Researcher: The target is a C2 domain-containing protein from Streptomyces: MTTGKYRHAIVGIAALLCCAAASPHPSPVNAHTKAVPNLRVTVVGARNLHHEDGLLGKNDPFAVVSVGAQRHRTKTVREAGSAVTWNETFTFTAQSAENDLRLQVLDEDLLKNDLIGQARIPVQDILIGETRESWYSVGEGPKARGEVLLKITGEP

The starting minibinder is: NPEPPPNSQAGMMRRRERLIERARRNGLEVEVDDDFEEFDPETFERKAKELEREIERAARRRQ

Modelled complex:
């Protein structure tokens, strides 16, 4: 009864080696595939959102999360102040690339969305079953303000 | 060739384009971003109605 990620297939190995007496027979090395975990990302909310050192009393914020070409957005919250709650969960399938999770917060308008802030979050080392919950800064430079609470879970 | 449904993403984009044309015909200067991928439908409807009202005000000022 073998459990886990053992038994990789190694194509083209002629493993017919006559081994010495009392040796276990050489096993072909079964390559096990290291799976990059899928991600479950909950965009909980944001705090301390600012543009120009003023209050953000009439922004319509939404968040975008992406990994490579996979992109999801939250709904827009009308007329949020410096804080907003979204509580939206998205999934990302991991196929091969080690990509950062990109997070953007934007102010929605009809003609032009304005970027409020962004972050790049390394996730390449997350384990299946591991959950990370933290506030991530979405500002740039020394006067940047704003954080987004993300909950990131590695999944099979 | 069917027209996209008005509350779909394609329908909202088409309505947006028509509103931009109307605004410019009525002398409004509008700054536009061409990289829109998705709209929140409730936010879109509210903002579209706001722009329509501004266009109507501008149309009344042009005699």
């Amino acid at each position: 009864m073998t459990t886990g990620k053992y038994r990789h297939a190694i194509v083209g190995i002629a493993a017919l080696l006559c081994c010495a007496a009392a040796s276990p027979h050489p096993s072909p090395v079964n390559a096990h595939t290291k799976a990059v975990p899928n991600l479950r990302v909950t965009v909980v909310g944001a705090r301390n959102l600012h543009h120009e050192d003023g209050l953000l009393g009439k922004n319509d914020p939404f968040a975008v999360v992406s990994v490579g070409a996979q992109r999801h957005r939250t709904k827009t919250v009308r007329e949020a102040g410096s804080a907003v709650t979204w509580n939206e969960t998205f999934t990302f399938t991991a196929q091969s690339a080690e990509n950062d999770l990109r997070l953007q917060v934007l102010d929605e308008d009809l003609l032009k969305n304005d970027l409020i802030g962004q972050a790049r979050i390394p996730v390449q080392d997350i384990l299946i079953g591991e959950t990370r919950e933290s506030w991530y800064s979405v500002g740039e430079g020394p006067k940047a303000r704003g954080e987004v609470l993300l909950k990131i879970t590695g999944e099979p | 060739n069917p027209e996209p449904p008005p509350n779909s993403q394609a329908g909202m984009m088409r309505r947006r384009e028509r509103l931009i044309e109307r605004a410019r015909r009525n002398g409004l200067e509008v700054e536009v971003d061409d990289d829109f991928e998705e709209f929140d439908p409730e936010t879109f409807e509210r903002k579209a109605k706001e722009l329509e009202r501004e266009i109507e005000r501008a149309a009344r000022r042009r005699q």

All structures and effects on binding here are a model's predictions, presumably reasonable guesses but not measurements.

Binder F44, in the second helix, rests against target L110. F44→L would impair recognition of the target. True?

Modeller: True, recognition is predicted to suffer. No reliable pose emerges, but leucine may be too small to cover target L110 as the ring does.

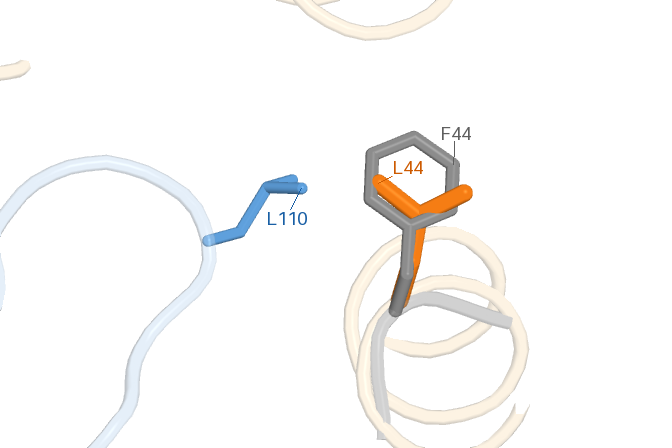
F44→L overlaid on the earlier pose by target L110, with the old side chain gray, the new one orange and target residues blue. Here and below, any dashes link polar atoms that lie close in one sampled model; a bond that most other predictions lack is treated as absent in the text.

Researcher: Binder R16 hydrogen-bonds to the backbone of target L110 and L111, and I20 touches that L111. Binder K47 pairs with target D60 and touches L110. Does R16→K/I20→V/K47→I strengthen binding?

Modeller: No, predicted binding gets far weaker, and the binder's placement is uncertain. Lost polar contacts could be responsible, but the mutations cannot be judged separately.

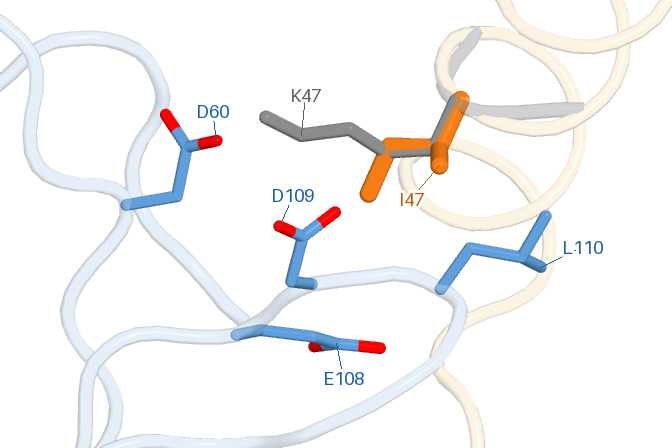
K47→I overlaid on the earlier pose near target D60 and E108 to L110.

Researcher: Binder E31 pairs with target K112, F36 lies along target L110 to N113, and T43 meets target T76 and E108. Does E31→M/F36→H/T43→S strengthen the binder's hold?

Modeller: No, the modelled hold weakens. Without a dependable pose, the cause stays open.

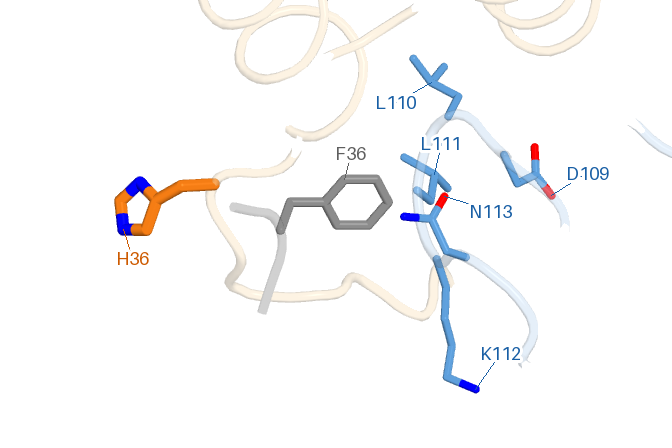
F36→H beside target D109 to N113.

Researcher: Binder L51, in the second helix, touches target L110. What would you expect from L51→F?

Modeller: Expect much stronger binding. The ring reaches both target L110 and L111, probably burying these greasy loop residues better, although binder E38 stops packing against target R73. This becomes the best design so far.

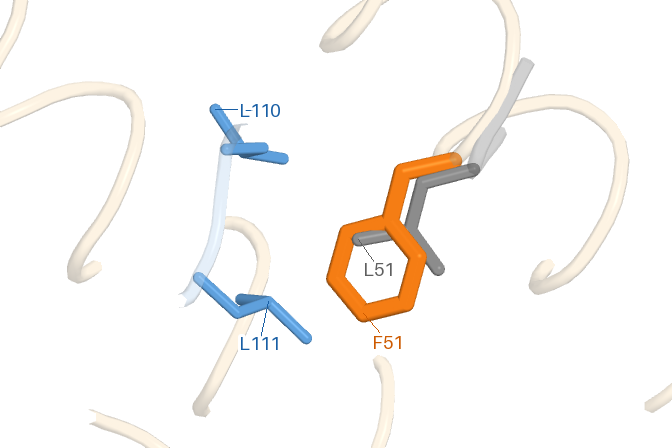
L51→F beside target L110 and L111.

Researcher: Binder loop residue F36 lies along target L110 to N113. Adding F36→K would impair recognition. True?

Modeller: Not true; predicted recognition improves. Lysine keeps much of the packing, forms a salt bridge with target E108, and hydrogen-bonds to target N113 and the D109 backbone. Its charged tip seems to suit this polar patch. Binder E38 also replaces E37 as the partner of target R71. K36 is carried forward with F51.

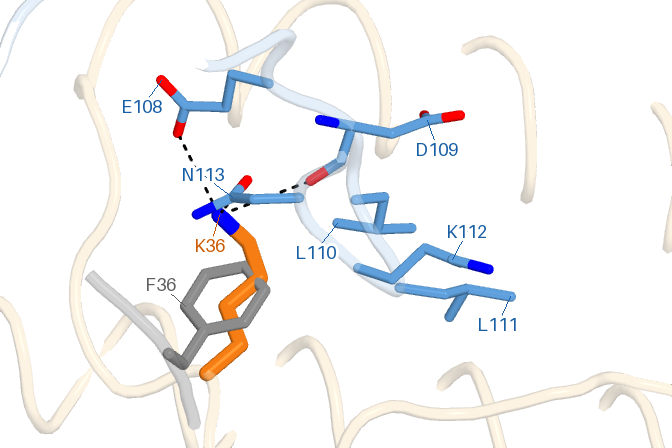
F36→K beside target E108 to N113.

Researcher: Binder V30, in the loop, contacts target L111. Does V30→T strengthen binding?

Modeller: No, computed binding stays about the same, so valine remains. Threonine still meets target L111, presumably because its branched shape is similar.

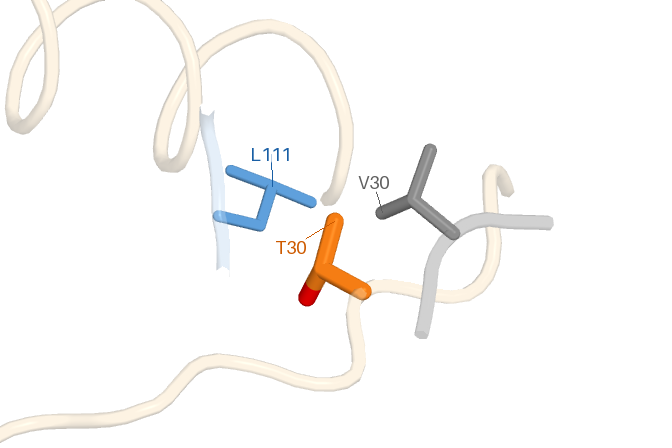
V30→T beside target L111.

Researcher: Binder F51 covers target L110 and L111. Does F51→Y tighten the hold?

Modeller: No, the predicted hold loosens. Tyrosine keeps target L110 but loses L111, suggesting that its hydroxyl fits poorly against these leucines.

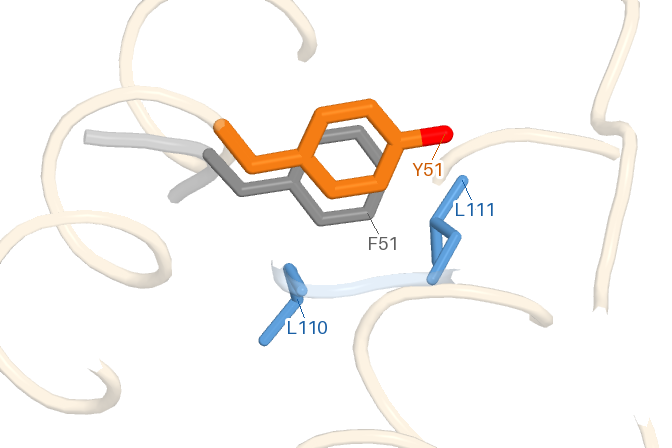
F51→Y beside target L110 and L111.

Researcher: In the best design so far, binder E31 only grazes target L111 and K112. What would you expect from E31→D?

Modeller: Expect roughly unchanged binding. Aspartate forms a salt bridge with target K112, but competition from water may leave little net gain. E31 stays.

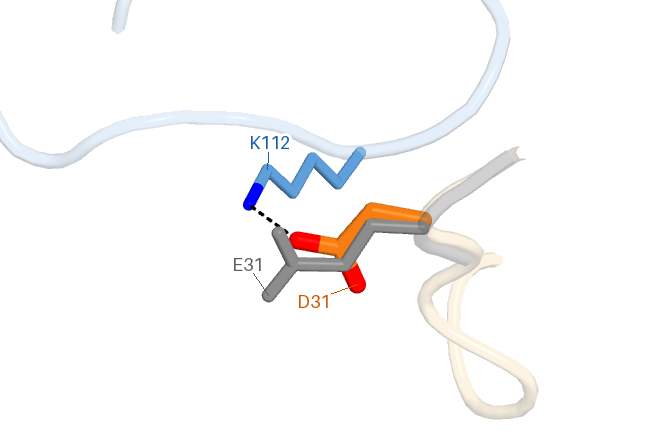
E31→D beside target K112.

Researcher: Binder loop residue E38 pairs with R71 and leans on R73, both in a target strand. E38→I would impair recognition. True?

Modeller: True, modelled recognition is impaired. Isoleucine still touches target R73 but loses the salt bridge, and binder K36 stops packing against target K112 and N113. A bulky, branched residue may sit awkwardly in this loop.

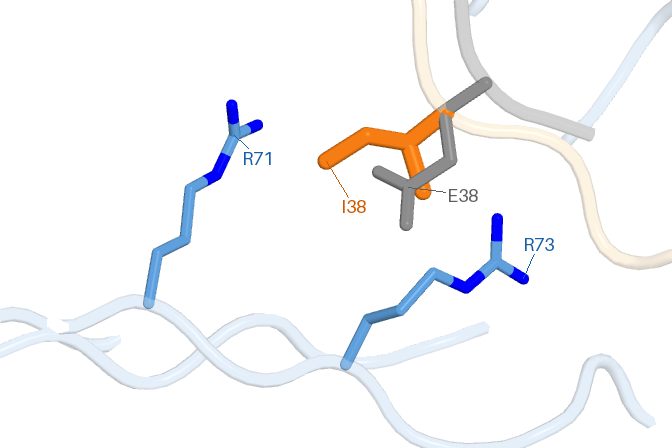
E38→I beside target R71 and R73.

Researcher: Binder K47, in the second helix, now bridges target D60 and D109 and touches L110. Does K47→M strengthen binding?

Modeller: No, predicted binding gets far weaker. Methionine lies against target E108, D109 and L110, without the salt bridges. A greasy side chain is probably a poor replacement for a polar one among these acids.

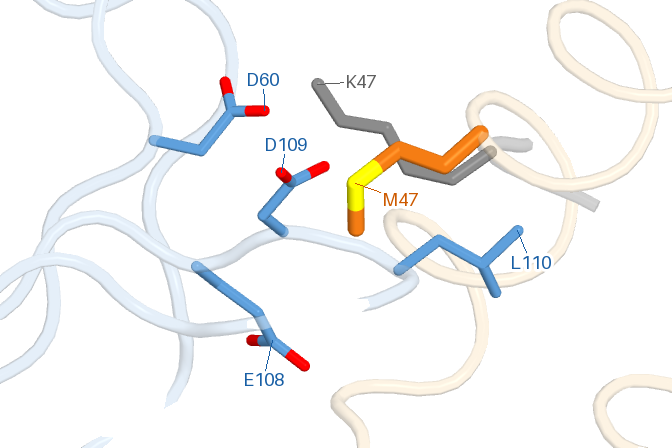
K47→M near target D60 and E108 to L110.

Researcher: Binder E31 brushes target L111 and K112, K47 bridges the target aspartates, and F51 covers the target leucines. Does E31→M/K47→H/F51→I strengthen the hold?

Modeller: No, the computed hold is much weaker, with no trustworthy pose. Losing the lysine and the phenyl ring may both matter, but their shares are unknown.

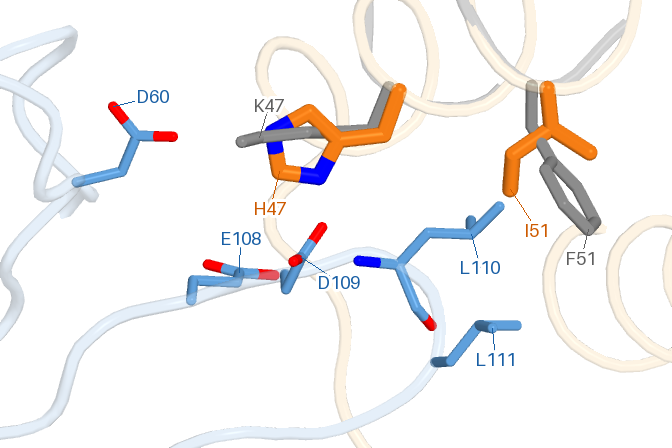
K47→H/F51→I overlaid on the earlier pose near target D60 and E108 to L111.

Researcher: What would you expect from K47→P, replacing that same partner of target D60 and D109?

Modeller: Expect far weaker binding. No clear pose is found. Proline removes the charge and lacks a backbone NH, so it likely disrupts the helix too.

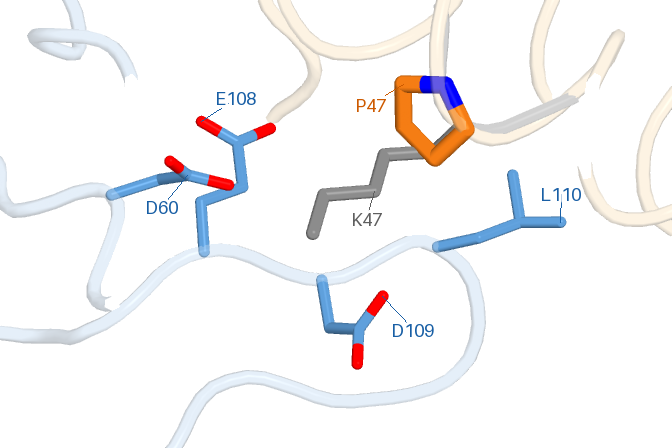
K47→P overlaid on the earlier pose near target D60 and E108 to L110.

Researcher: Binder R16, in the first helix, hydrogen-bonds to the backbone of target L110 and L111 and rests against L111. R16→Q would impair recognition. True?

Modeller: True, and the predicted loss is large. Glutamine still bonds to target L110 and touches L111, but the hydrogen bond to L111 disappears. Arginine's reach and broad, charged tip seem necessary to span both carbonyls.

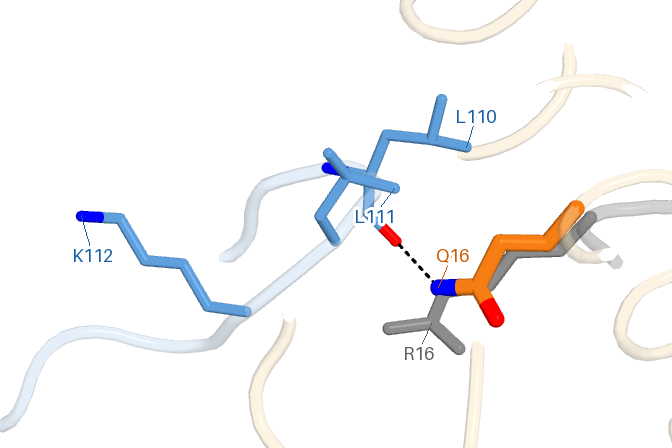
R16→Q beside target L110, L111 and K112.

Researcher: Binder loop residue D33 makes a backbone-to-backbone hydrogen bond with target L111 and contacts K112. Does D33→F strengthen binding?

Modeller: No, modelled binding falls sharply. Phenylalanine touches target K112, but the backbone bond goes, as does the salt bridge from binder K36 to target E108. The bulky ring probably reshapes the loop, and new contacts elsewhere do not compensate.

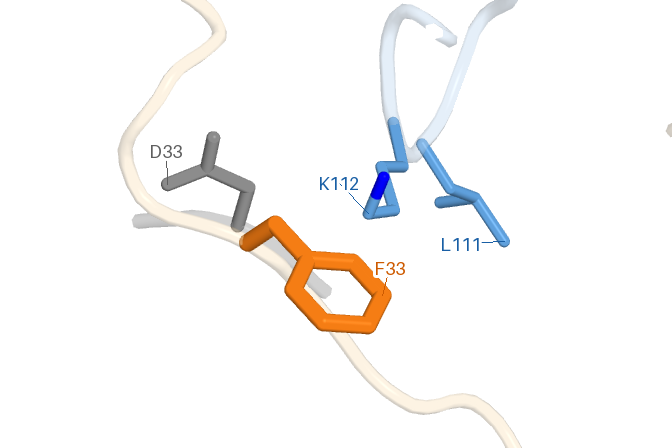
D33→F near target L111 and K112, with the old binder overlaid on the new pose.

Researcher: Binder V30 touches target L111, D35 has no consistent partner, and E38 engages target R71 and R73. Does V30→L/D35→N/E38→G strengthen the hold?

Modeller: Yes, the predicted hold strengthens, making this the best design so far. Binder L30 meets target L111, N35 brushes target N113, and the G38 backbone hydrogen-bonds to target R73. Binder E31 gains a salt bridge with target K112, and D33 bonds to the target N113 backbone, while binder K36 lets go of target E108, D109 and L110. Glycine's flexibility may let the loop resettle, but no single mutation can take the credit.

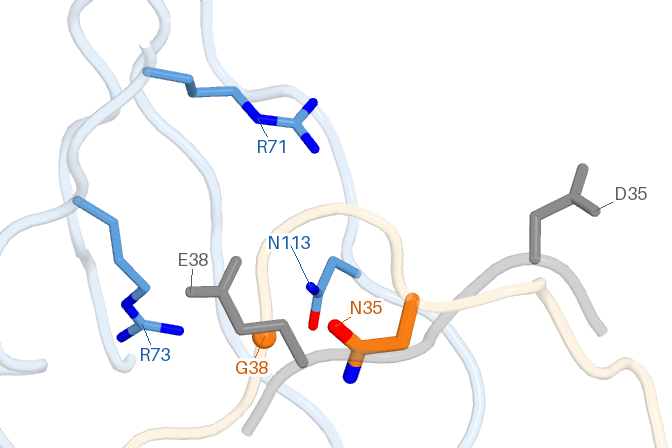
D35→N/E38→G near target R71, R73 and N113.

Researcher: Binder loop residue D40 rests on target T76, and its backbone hydrogen-bonds to target E108. D40→R would impair recognition. True?

Modeller: True, predicted recognition is severely impaired. The pose is unresolved, though a long, positive side chain might be crowded or repelled near target R73 and K75.

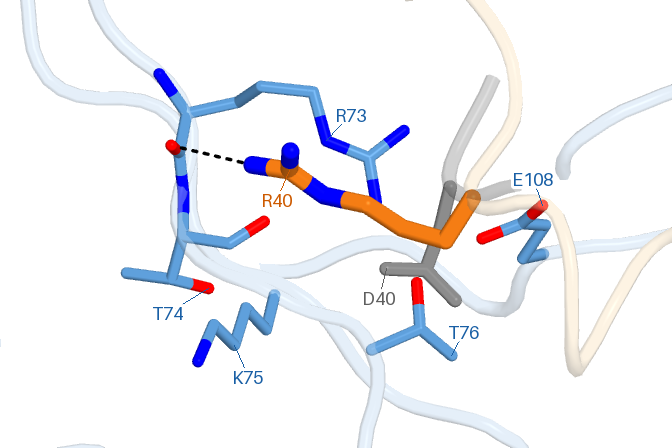
D40→R near target R73 to T76 and E108.

Researcher: Binder F39 only skims target R73, E108 and L110. Does F39→K strengthen binding?

Modeller: No, computed binding stays about level, so F39 remains. Lysine adds hydrogen bonds to the backbone of target D109 and L110; the contacts do not explain why nothing is gained.

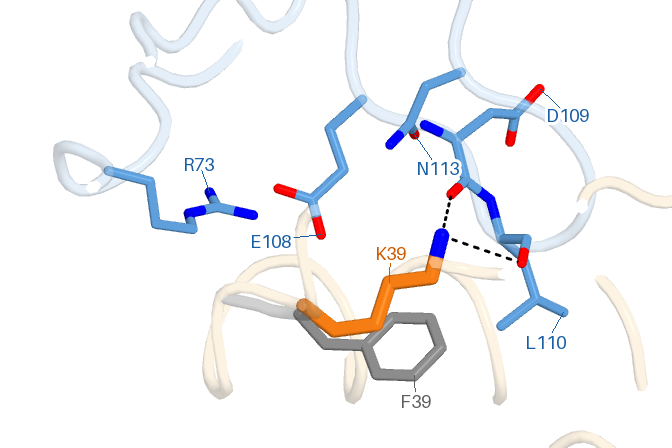
F39→K near target R73, E108 to L110 and N113.

Researcher: Binder K47 still forms salt bridges with target D60 and D109. Does K47→N strengthen the hold?

Modeller: No, the predicted hold stays roughly where it was, and K47 is kept. Asparagine only grazes target E108 to L110, while binder R46 gains a salt bridge with target E79. That may compensate, or a small polar residue may suit these acids better than methionine. The binder's loop also differs from that of the methionine design, which blurs the comparison.

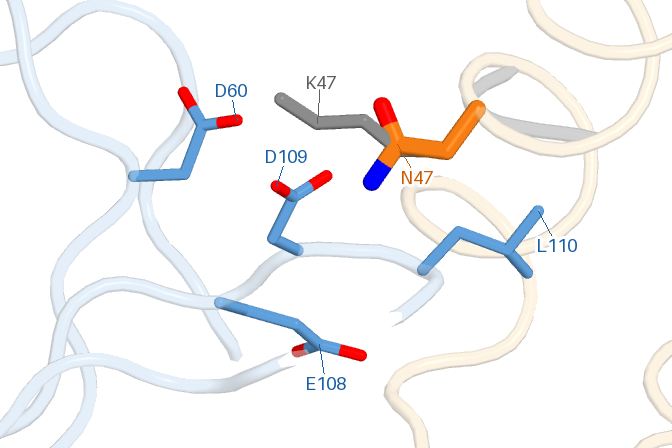
K47→N near target D60 and E108 to L110.

Researcher: Which design is best overall?

Modeller: The one carrying V30→L/D35→N/F36→K/E38→G/L51→F, predicted to bind far better than the start, with a confidently modelled interface: NPEPPPNSQAGMMRRRERLIERARRNGLELEVDDNKEGFDPETFERKAKEFEREIERAARRRQ

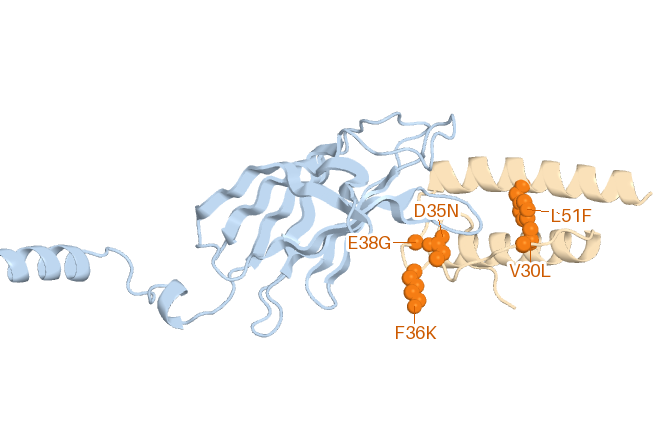
The final complex, with the target pale blue, the binder pale orange and side chains that differ from the start as orange spheres.

Researcher: What does this target want from a binder?

Modeller: The predictions favor enclosing target L110 and L111 in hydrophobic side chains: phenylalanines at binder positions 44 and 51, supported by I20, L30 and V32. They also favor hydrogen bonds to that target loop's backbone, from arginine at binder position 16 and aspartate at 33.

Around this core, they favor aspartate at binder position 40 and a polar residue at 47, either lysine or, in the final design, asparagine. Lysine beats phenylalanine at 36, although its contacts shift and it ends up bonding to target R71 through its backbone. Glycine suits 38, at least alongside L30 and N35. Binder positions 30, 31 and 39 tolerate some change, and extra polar contacts there need not help.

The mutations to avoid, by these predictions, are leucine at 44, tyrosine at 51, glutamine at 16, phenylalanine at 33, isoleucine at 38, arginine at 40, and methionine or proline at 47.